Minibinder variants against a bacterial N5-carboxyaminoimidazole ribonucleotide mutase

The target was bacterial N5-carboxyaminoimidazole ribonucleotide mutase.

Target sequence: MDSIKPIVLIMMGSDSDYDIMQETGNVLESFGVAYKMLITSAHKTPIETVEYIRKYEDEGVEVFICGAGMAAHLAGVTASYTLMPVIGVPLNSTSSTLGGIDALLSTLQMPGGIPVATMAIGKAGAKNAAIFAVQILAKKYPYLQSRLQEYRDGLRNDLAGKGKRLQ

Starting binder sequence: DEEALAEEVIALTRRLAEGMTIEEAEHMASMYRAFAREYKREGDEEALVALTRLMDVFLEAIERKRAQ

Computed backbone of the complex, before any changes:
């Protein structure tokens, strides 16, 4: 309900991005990080997009995660309107003939001074965006340091199990 | 109120643009120009007006900075 104050805001340019960006939400939830997900278009609702950035920063958002395919500029607009870290997840839109490289390049090509931390295209990038956000937040919230360690230990155990099965 | 929200966002944008370098403001103007071109054919006049207002804020800031 509206009483939860998110620390991370996930923005995406289209409802078609929701399934991939839900990976970001799932990872944040597993770490116990309060978040909100929004669909907003820097193209079609440019005023509302800026208002969301302002509103949620005022409510306590400390990290923005932006997923977009065709309109990958969402991360760039966001980074221009906030001093909070912005993480970009370039997405492969169904209309893209370049497999999301166009979204990747537009997310990466920020002028010096206004960075976007750009992740891999697609689901891996969505997952890593959440983990990177937790790494940033762990500098302020010590309980996240322990949870990051548990996450890494879990990865090592999984790989060790797979290695034993192959041997 | 939609116009009151728009005026707040424009005022915020103007303050941000004054703190930018010319390169940064040129990037923002370019992004909003590209947005406007992409949606020009759809006939969404309200979105086009908003995009143009935002683009003009950055263009005006660039002009002021170059005159200094």

All structures and effects on binding described here were predicted by computation, and none was measured.

1. The edit Y39W left the modelled interaction about the same, and the starting design remained the incumbent, the best design so far. On the binder's second helix, Tyr39 had rested against target His43 and Lys44. The tryptophan mutant could not be placed reliably on the target, so whether the larger ring kept those contacts was unknown.

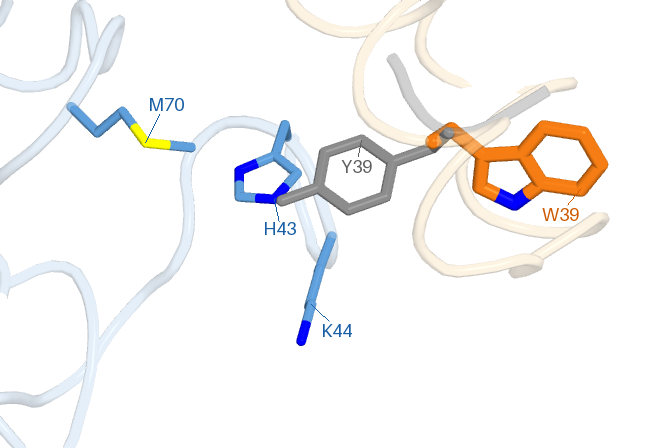
Y39W is shown near target His43, Lys44 and Met70, with the old side chain in gray, the new one in orange and target residues in blue. Here and below, any dashes link polar atoms that lie close in one sampled model; the text follows the consensus of the predictions, so the two can differ.

2. With L5V, T13W and E24Y together, the modelled interaction got weaker, and the incumbent stayed. Binder Leu5 had touched target Ile47 and Glu51, binder Thr13 had hydrogen-bonded to target Tyr81, and binder Glu24 had lain against target Ile114. Losing the threonine hydroxyl or adding bulky rings may have hurt, but the mutant's position was uncertain and no edit could be singled out.

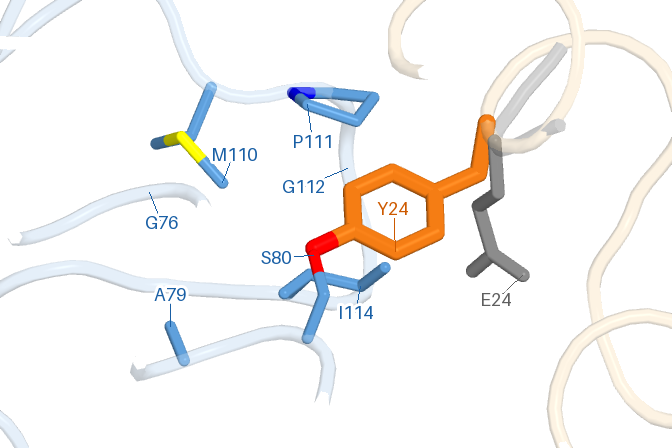
E24Y is overlaid on the earlier design's pose, near target Ser80, Pro111, Gly112 and Ile114.

3. L16V was computed to be favorable, and this mutant became the incumbent. Like the leucine before it, Val16 on the binder's first helix leaned against target Tyr81, while binder Leu12 gained a contact with target Arg54. The shorter side chain may have let the helix settle differently while still offering the aromatic ring a nonpolar partner.

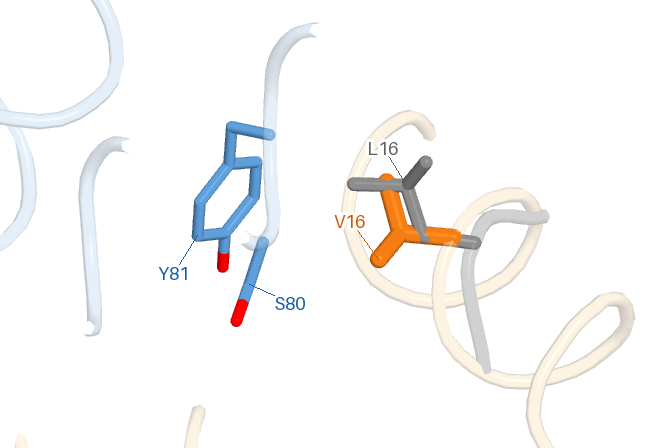
L16V is shown beside target Ser80 and Tyr81.

4. M28R made the modelled interaction much weaker and was dropped. Met28, on the binder's second helix, had fitted against target Ser80. No dependable arrangement emerged for the mutant, but a long, charged side chain would plausibly be hard to accommodate where the helix lay close to the target.

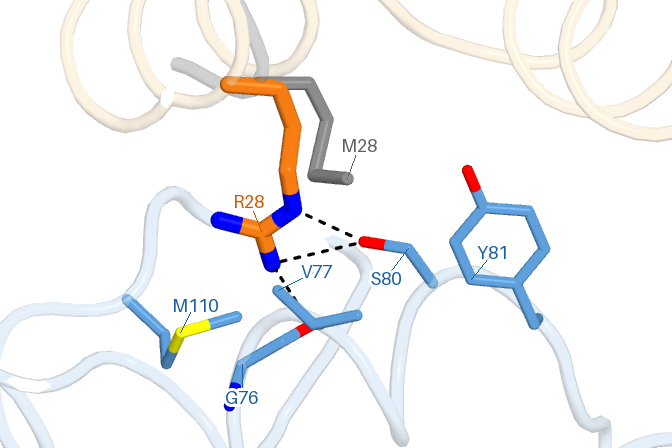
M28R is shown among target Gly76, Val77, Ser80, Tyr81 and Met110.

5. The L54F mutant was computed to be unfavorable, so the incumbent kept its leucine. From the binder's third helix, Leu54 had made nonpolar contact with target Pro46 and Ile47. Phenylalanine is also hydrophobic, which suggested a problem of size or shape, although the mutant complex was too uncertain to confirm this.

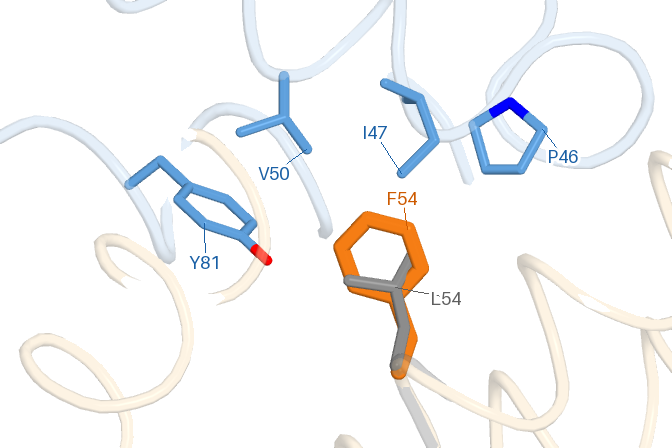
L54F is shown with target Pro46, Ile47, Val50 and Tyr81.

6. After L5F, the modelled interaction got weaker, and the edit was set aside. Leu5, near the start of the binder's first helix, had lain across target Ile47 and Glu51. A rigid ring may have suited that surface less well than leucine, but there was no trustworthy structure in which to check the fit.

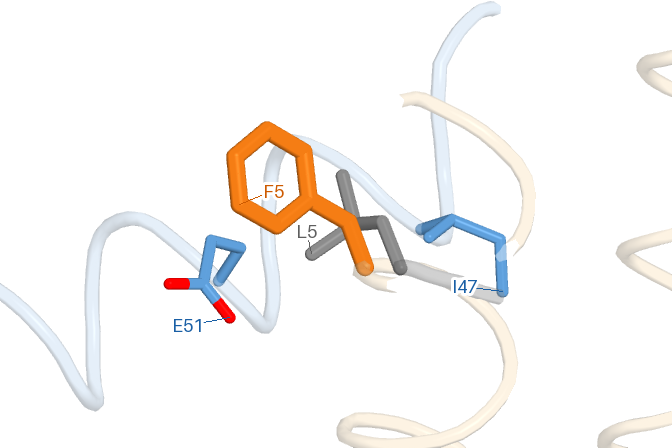
L5F is shown next to target Ile47 and Glu51.

7. The combination of L5V, L12K and L51D was computed to be strongly unfavorable and was discarded. Binder Leu5 had touched target Ile47 and Glu51, binder Leu12 had met target Arg54 and Tyr81, and binder Leu51 had covered target His43 and Pro46. How the mutant would sit was unresolved. Lysine near an arginine could have caused repulsion, and aspartate against a proline could have buried a charge, but the edits were not tested apart.

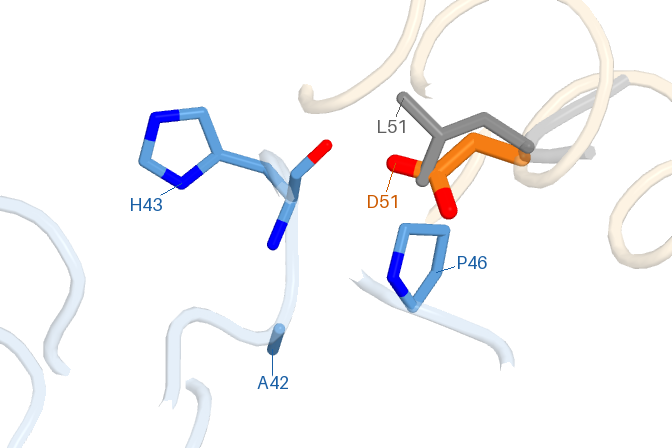
L51D is overlaid on the earlier design's pose, beside target Ala42, His43 and Pro46.

8. E24Q made the modelled interaction much stronger and joined L16V in the incumbent. On the binder's second helix, Gln24 kept the glutamate's contacts with target Pro111 and Ile114 and added a hydrogen bond to the backbone of target Gly112. An amide can donate a hydrogen bond, unlike a carboxylate, and is cheaper to shield from water, which probably explained the gain at this largely nonpolar loop. Elsewhere, binder Ala6 came against target Ile47, and binder Tyr39 left target Lys44.

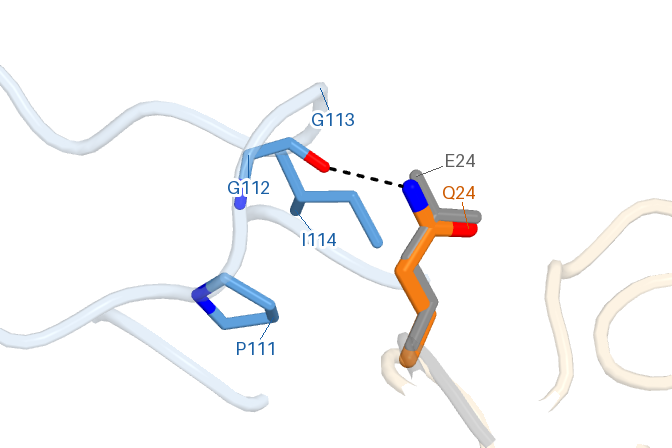
E24Q is shown at the target loop of Pro111, Gly112, Gly113 and Ile114.

9. E8R was computed to be neutral and was not adopted here. Glu8, on the binder's first helix, had sat near the similarly charged target Glu51, whereas Arg8 found no lasting partner. Binder Tyr39 regained contact with target His43 and Lys44. Relieving the repulsion apparently counted for little, perhaps because water already screened it.

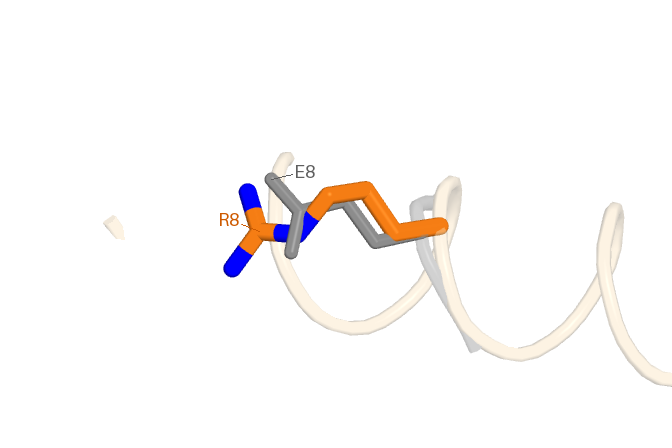
E8R is shown with no target residue near enough to be drawn.

10. When E23Q, H27I and M31I were combined on the binder's second helix, the modelled interaction got much weaker, and the incumbent stood. Binder Gln23 lost the contact that glutamate had made with target Pro111, although binder Ile27 still reached that proline. Binder Ile31 kept target His73 but lost target Val77, which binder Met28 now touched. Branched isoleucine may have lacked methionine's reach, though the other edits could have shared the blame.

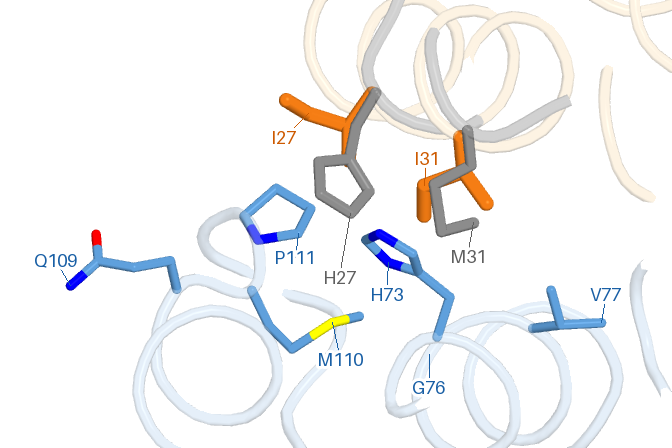
M31I and H27I are shown with target His73, Val77, Met110 and Pro111.

11. A mutant carrying M28Q, F35E and L51D was computed to be highly unfavorable and was rejected. Binder Gln28 hydrogen-bonded to target Ser80 and the backbone of target Gly76. Binder Glu35 bonded to target His73 but gave up phenylalanine's contacts with target Ala42 and His43, while binder Asp51 kept target Pro46 and also lost His43. Among other shifts, binder Leu5 left target Ile47. The new hydrogen bonds apparently could not repay the lost nonpolar packing and the cost of bringing carboxylates into the interface.

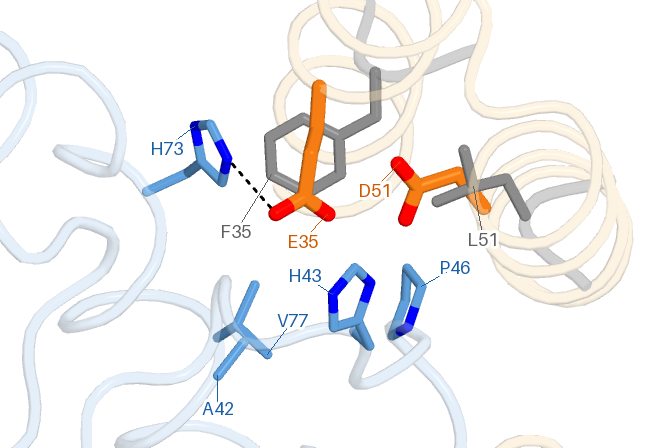
F35E and L51D are shown among target Ala42, His43, Pro46, His73 and Val77.

12. With L54V alone, the modelled interaction got much weaker, and leucine was retained. Binder Val54 only grazed target Ile47 and Tyr81, where Leu54 had nestled against target Pro46 and Ile47. Renewed contact of binder Tyr39 with target His43 and Lys44 did not compensate. Together with L54F, this suggested a site that selected for shape as well as hydrophobicity, with valine too short and phenylalanine too bulky.

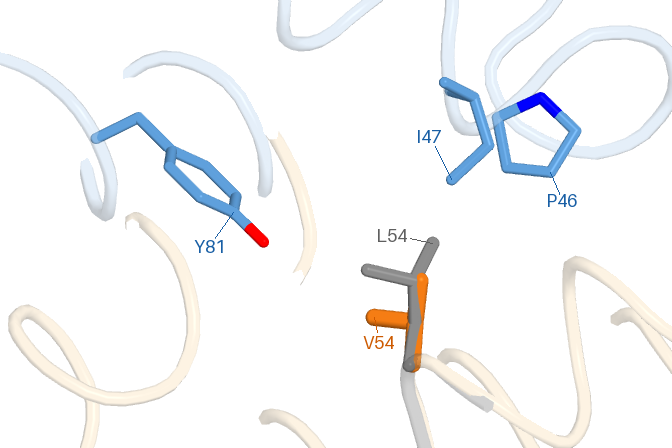
L54V is shown near target Pro46, Ile47 and Tyr81.

13. Y39S was computed to be favorable and entered the incumbent. By this stage binder Tyr39 had no persistent contact with the target, and Ser39 merely brushed target His43, while binder Ala6 lost touch with target Ile47. These contacts did not explain the gain.

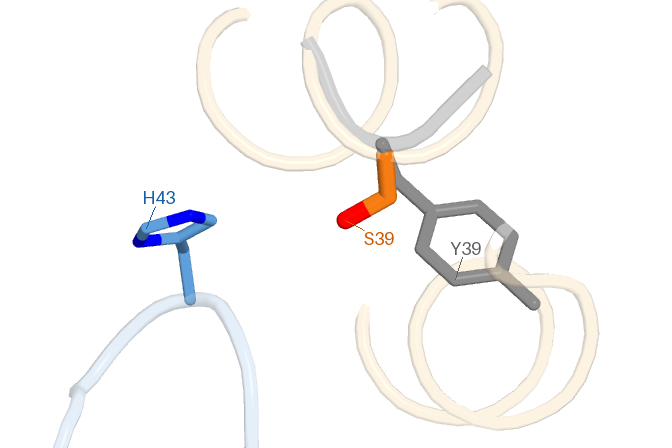
Y39S is shown beside target His43.

14. The edits L5N, L51M and F58I together made the modelled interaction weaker, and none was kept. Binder Asn5 held on to target Glu51 but lost target Ile47, binder Met51 preserved the contacts with target His43 and Pro46, and binder Ile58 lacked phenylalanine's faint touch on target Tyr81. Binder Met20 and Met28 gained contacts elsewhere. Uncovering the nonpolar Ile47 was one plausible cost, though it was not isolated.

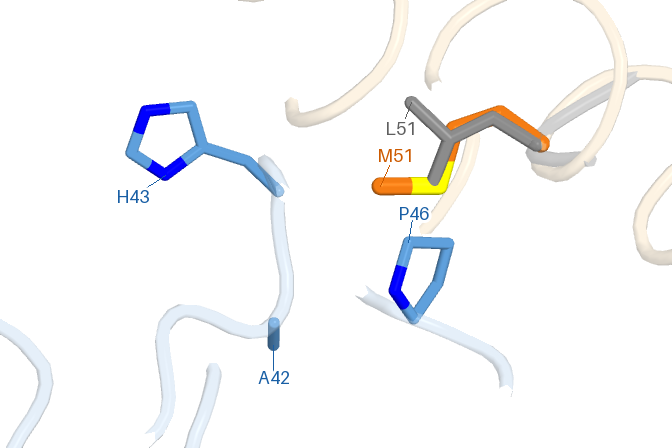
L51M is shown with target Ala42, His43 and Pro46.

15. With E8R, L12H and L51N, the modelled interaction got stronger, and all three passed into the incumbent. Binder Arg8 again had no stable partner, and binder His12 kept target Tyr81 while losing target Arg54. Binder Asn51 stayed against target Pro46 and hydrogen-bonded to the backbone of target His43. Binder Glu42 also bonded to that histidine, and binder Phe35 and Ala50 reached target Val77 and Pro46, respectively. A neutral amide may have satisfied the loop backbone as aspartate could not. E8R alone had made no difference earlier, but the credit could not be assigned to any one edit.

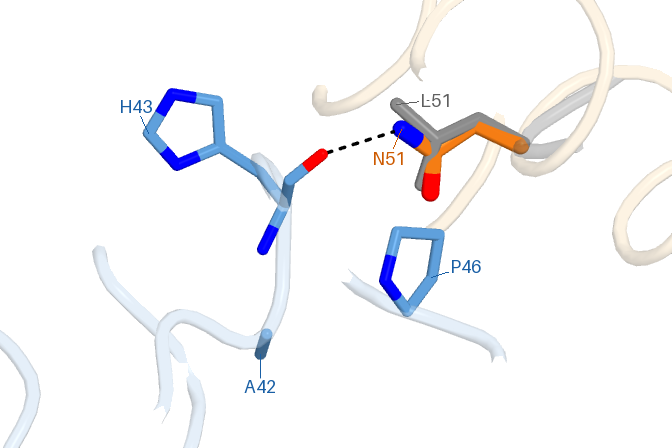
L51N is shown with target Ala42, His43 and Pro46.

16. Combining L5F, T13Y and Q24I was computed to be strongly unfavorable, leaving the incumbent in place. Binder Phe5 kept leucine's partners, and binder Tyr13 touched target Val50 and Tyr81 without threonine's hydrogen bond. Binder Ile24 retained target Ile114 but lost target Pro111 and the bond to target Gly112. Target Tyr81 also traded binder His12 and Val16 for binder Met28, Tyr32 and Phe58. Losing the glutamine amide probably mattered, given the effect of E24Q, but the rearranged first-helix contacts could have contributed.

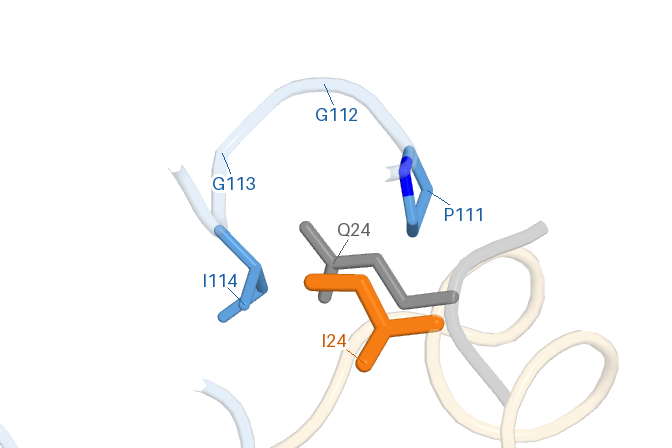
Q24I is shown at target Pro111, Gly112, Gly113 and Ile114.

17. In the mutant with T13I, V16M and M31T, the modelled interaction got much weaker, so the incumbent was unchanged. Binder Ile13 and Met16 both touched target Tyr81, but the hydrogen bond from position 13 was gone. Binder Thr31 met target His73 without reaching target Val77. Binder Leu5 and Leu54 both left target Ile47, and binder Arg15 approached the positive charge of target Arg54. Such scattered changes suggested a poorer overall fit, with no single cause established.

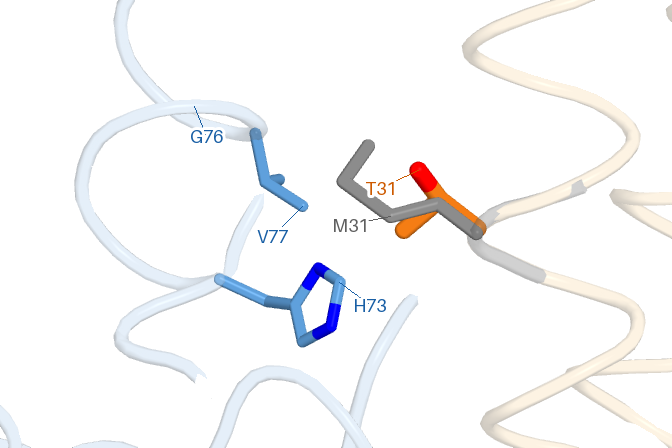
M31T is shown near target His73, Gly76 and Val77.

18. F58Y left the modelled interaction essentially unchanged and was not carried forward. Phe58, on the binder's third helix, had only skimmed target Tyr81, whereas Tyr58 hydrogen-bonded to it. The new bond may simply have replaced comparable bonds to water.

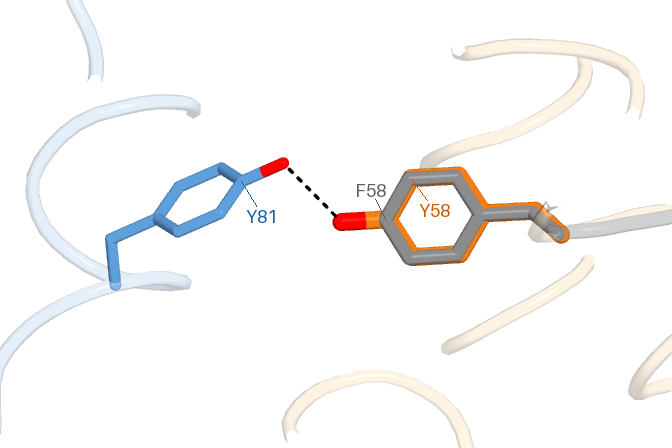
F58Y is shown next to target Tyr81.

The best design overall was mutant 15, which carried E8R, L12H, L16V, E24Q, Y39S and L51N. Its modelled interaction was much stronger than that of the starting design, and its interface was predicted with confidence.

Final binder sequence: DEEALAERVIAHTRRVAEGMTIEQAEHMASMYRAFARESKREGDEEALVANTRLMDVFLEAIERKRAQ

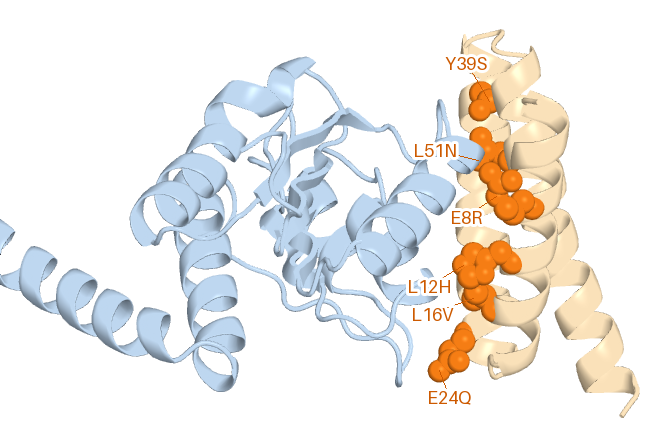
The whole final complex is shown with the target in pale blue, the binder in pale orange and the side chains that differ from the start as orange spheres.

For this target, the predictions favored closely fitted nonpolar side chains from all three binder helices. Binder Leu5, Val9 and Leu54 covered the target patch of Pro46, Ile47 and Val50, and single edits supported leucine at positions 5 and 54. Binder Met28 lay against target Ser80, while binder Met31 and Phe35 covered target His73 and Val77, although those two were only changed alongside other edits. Around target Tyr81, the favored binder had a compact valine at 16, a hydrogen-bonding threonine at 13 and histidine at 12. At binder position 39, serine was preferred to tyrosine.

The predictions also favored neutral amides facing the backbone of target loops, most clearly binder Gln24 at target Gly112 and, less certainly, binder Asn51 at target His43. They disfavored arginine at binder position 28, phenylalanine at 5, and either valine or phenylalanine at 54, along with combinations that put acids at 35 or 51 or replaced Thr13 or Met31. An added hydrogen bond did not guarantee a predicted gain, and those that accompanied gains left the neighboring packing intact.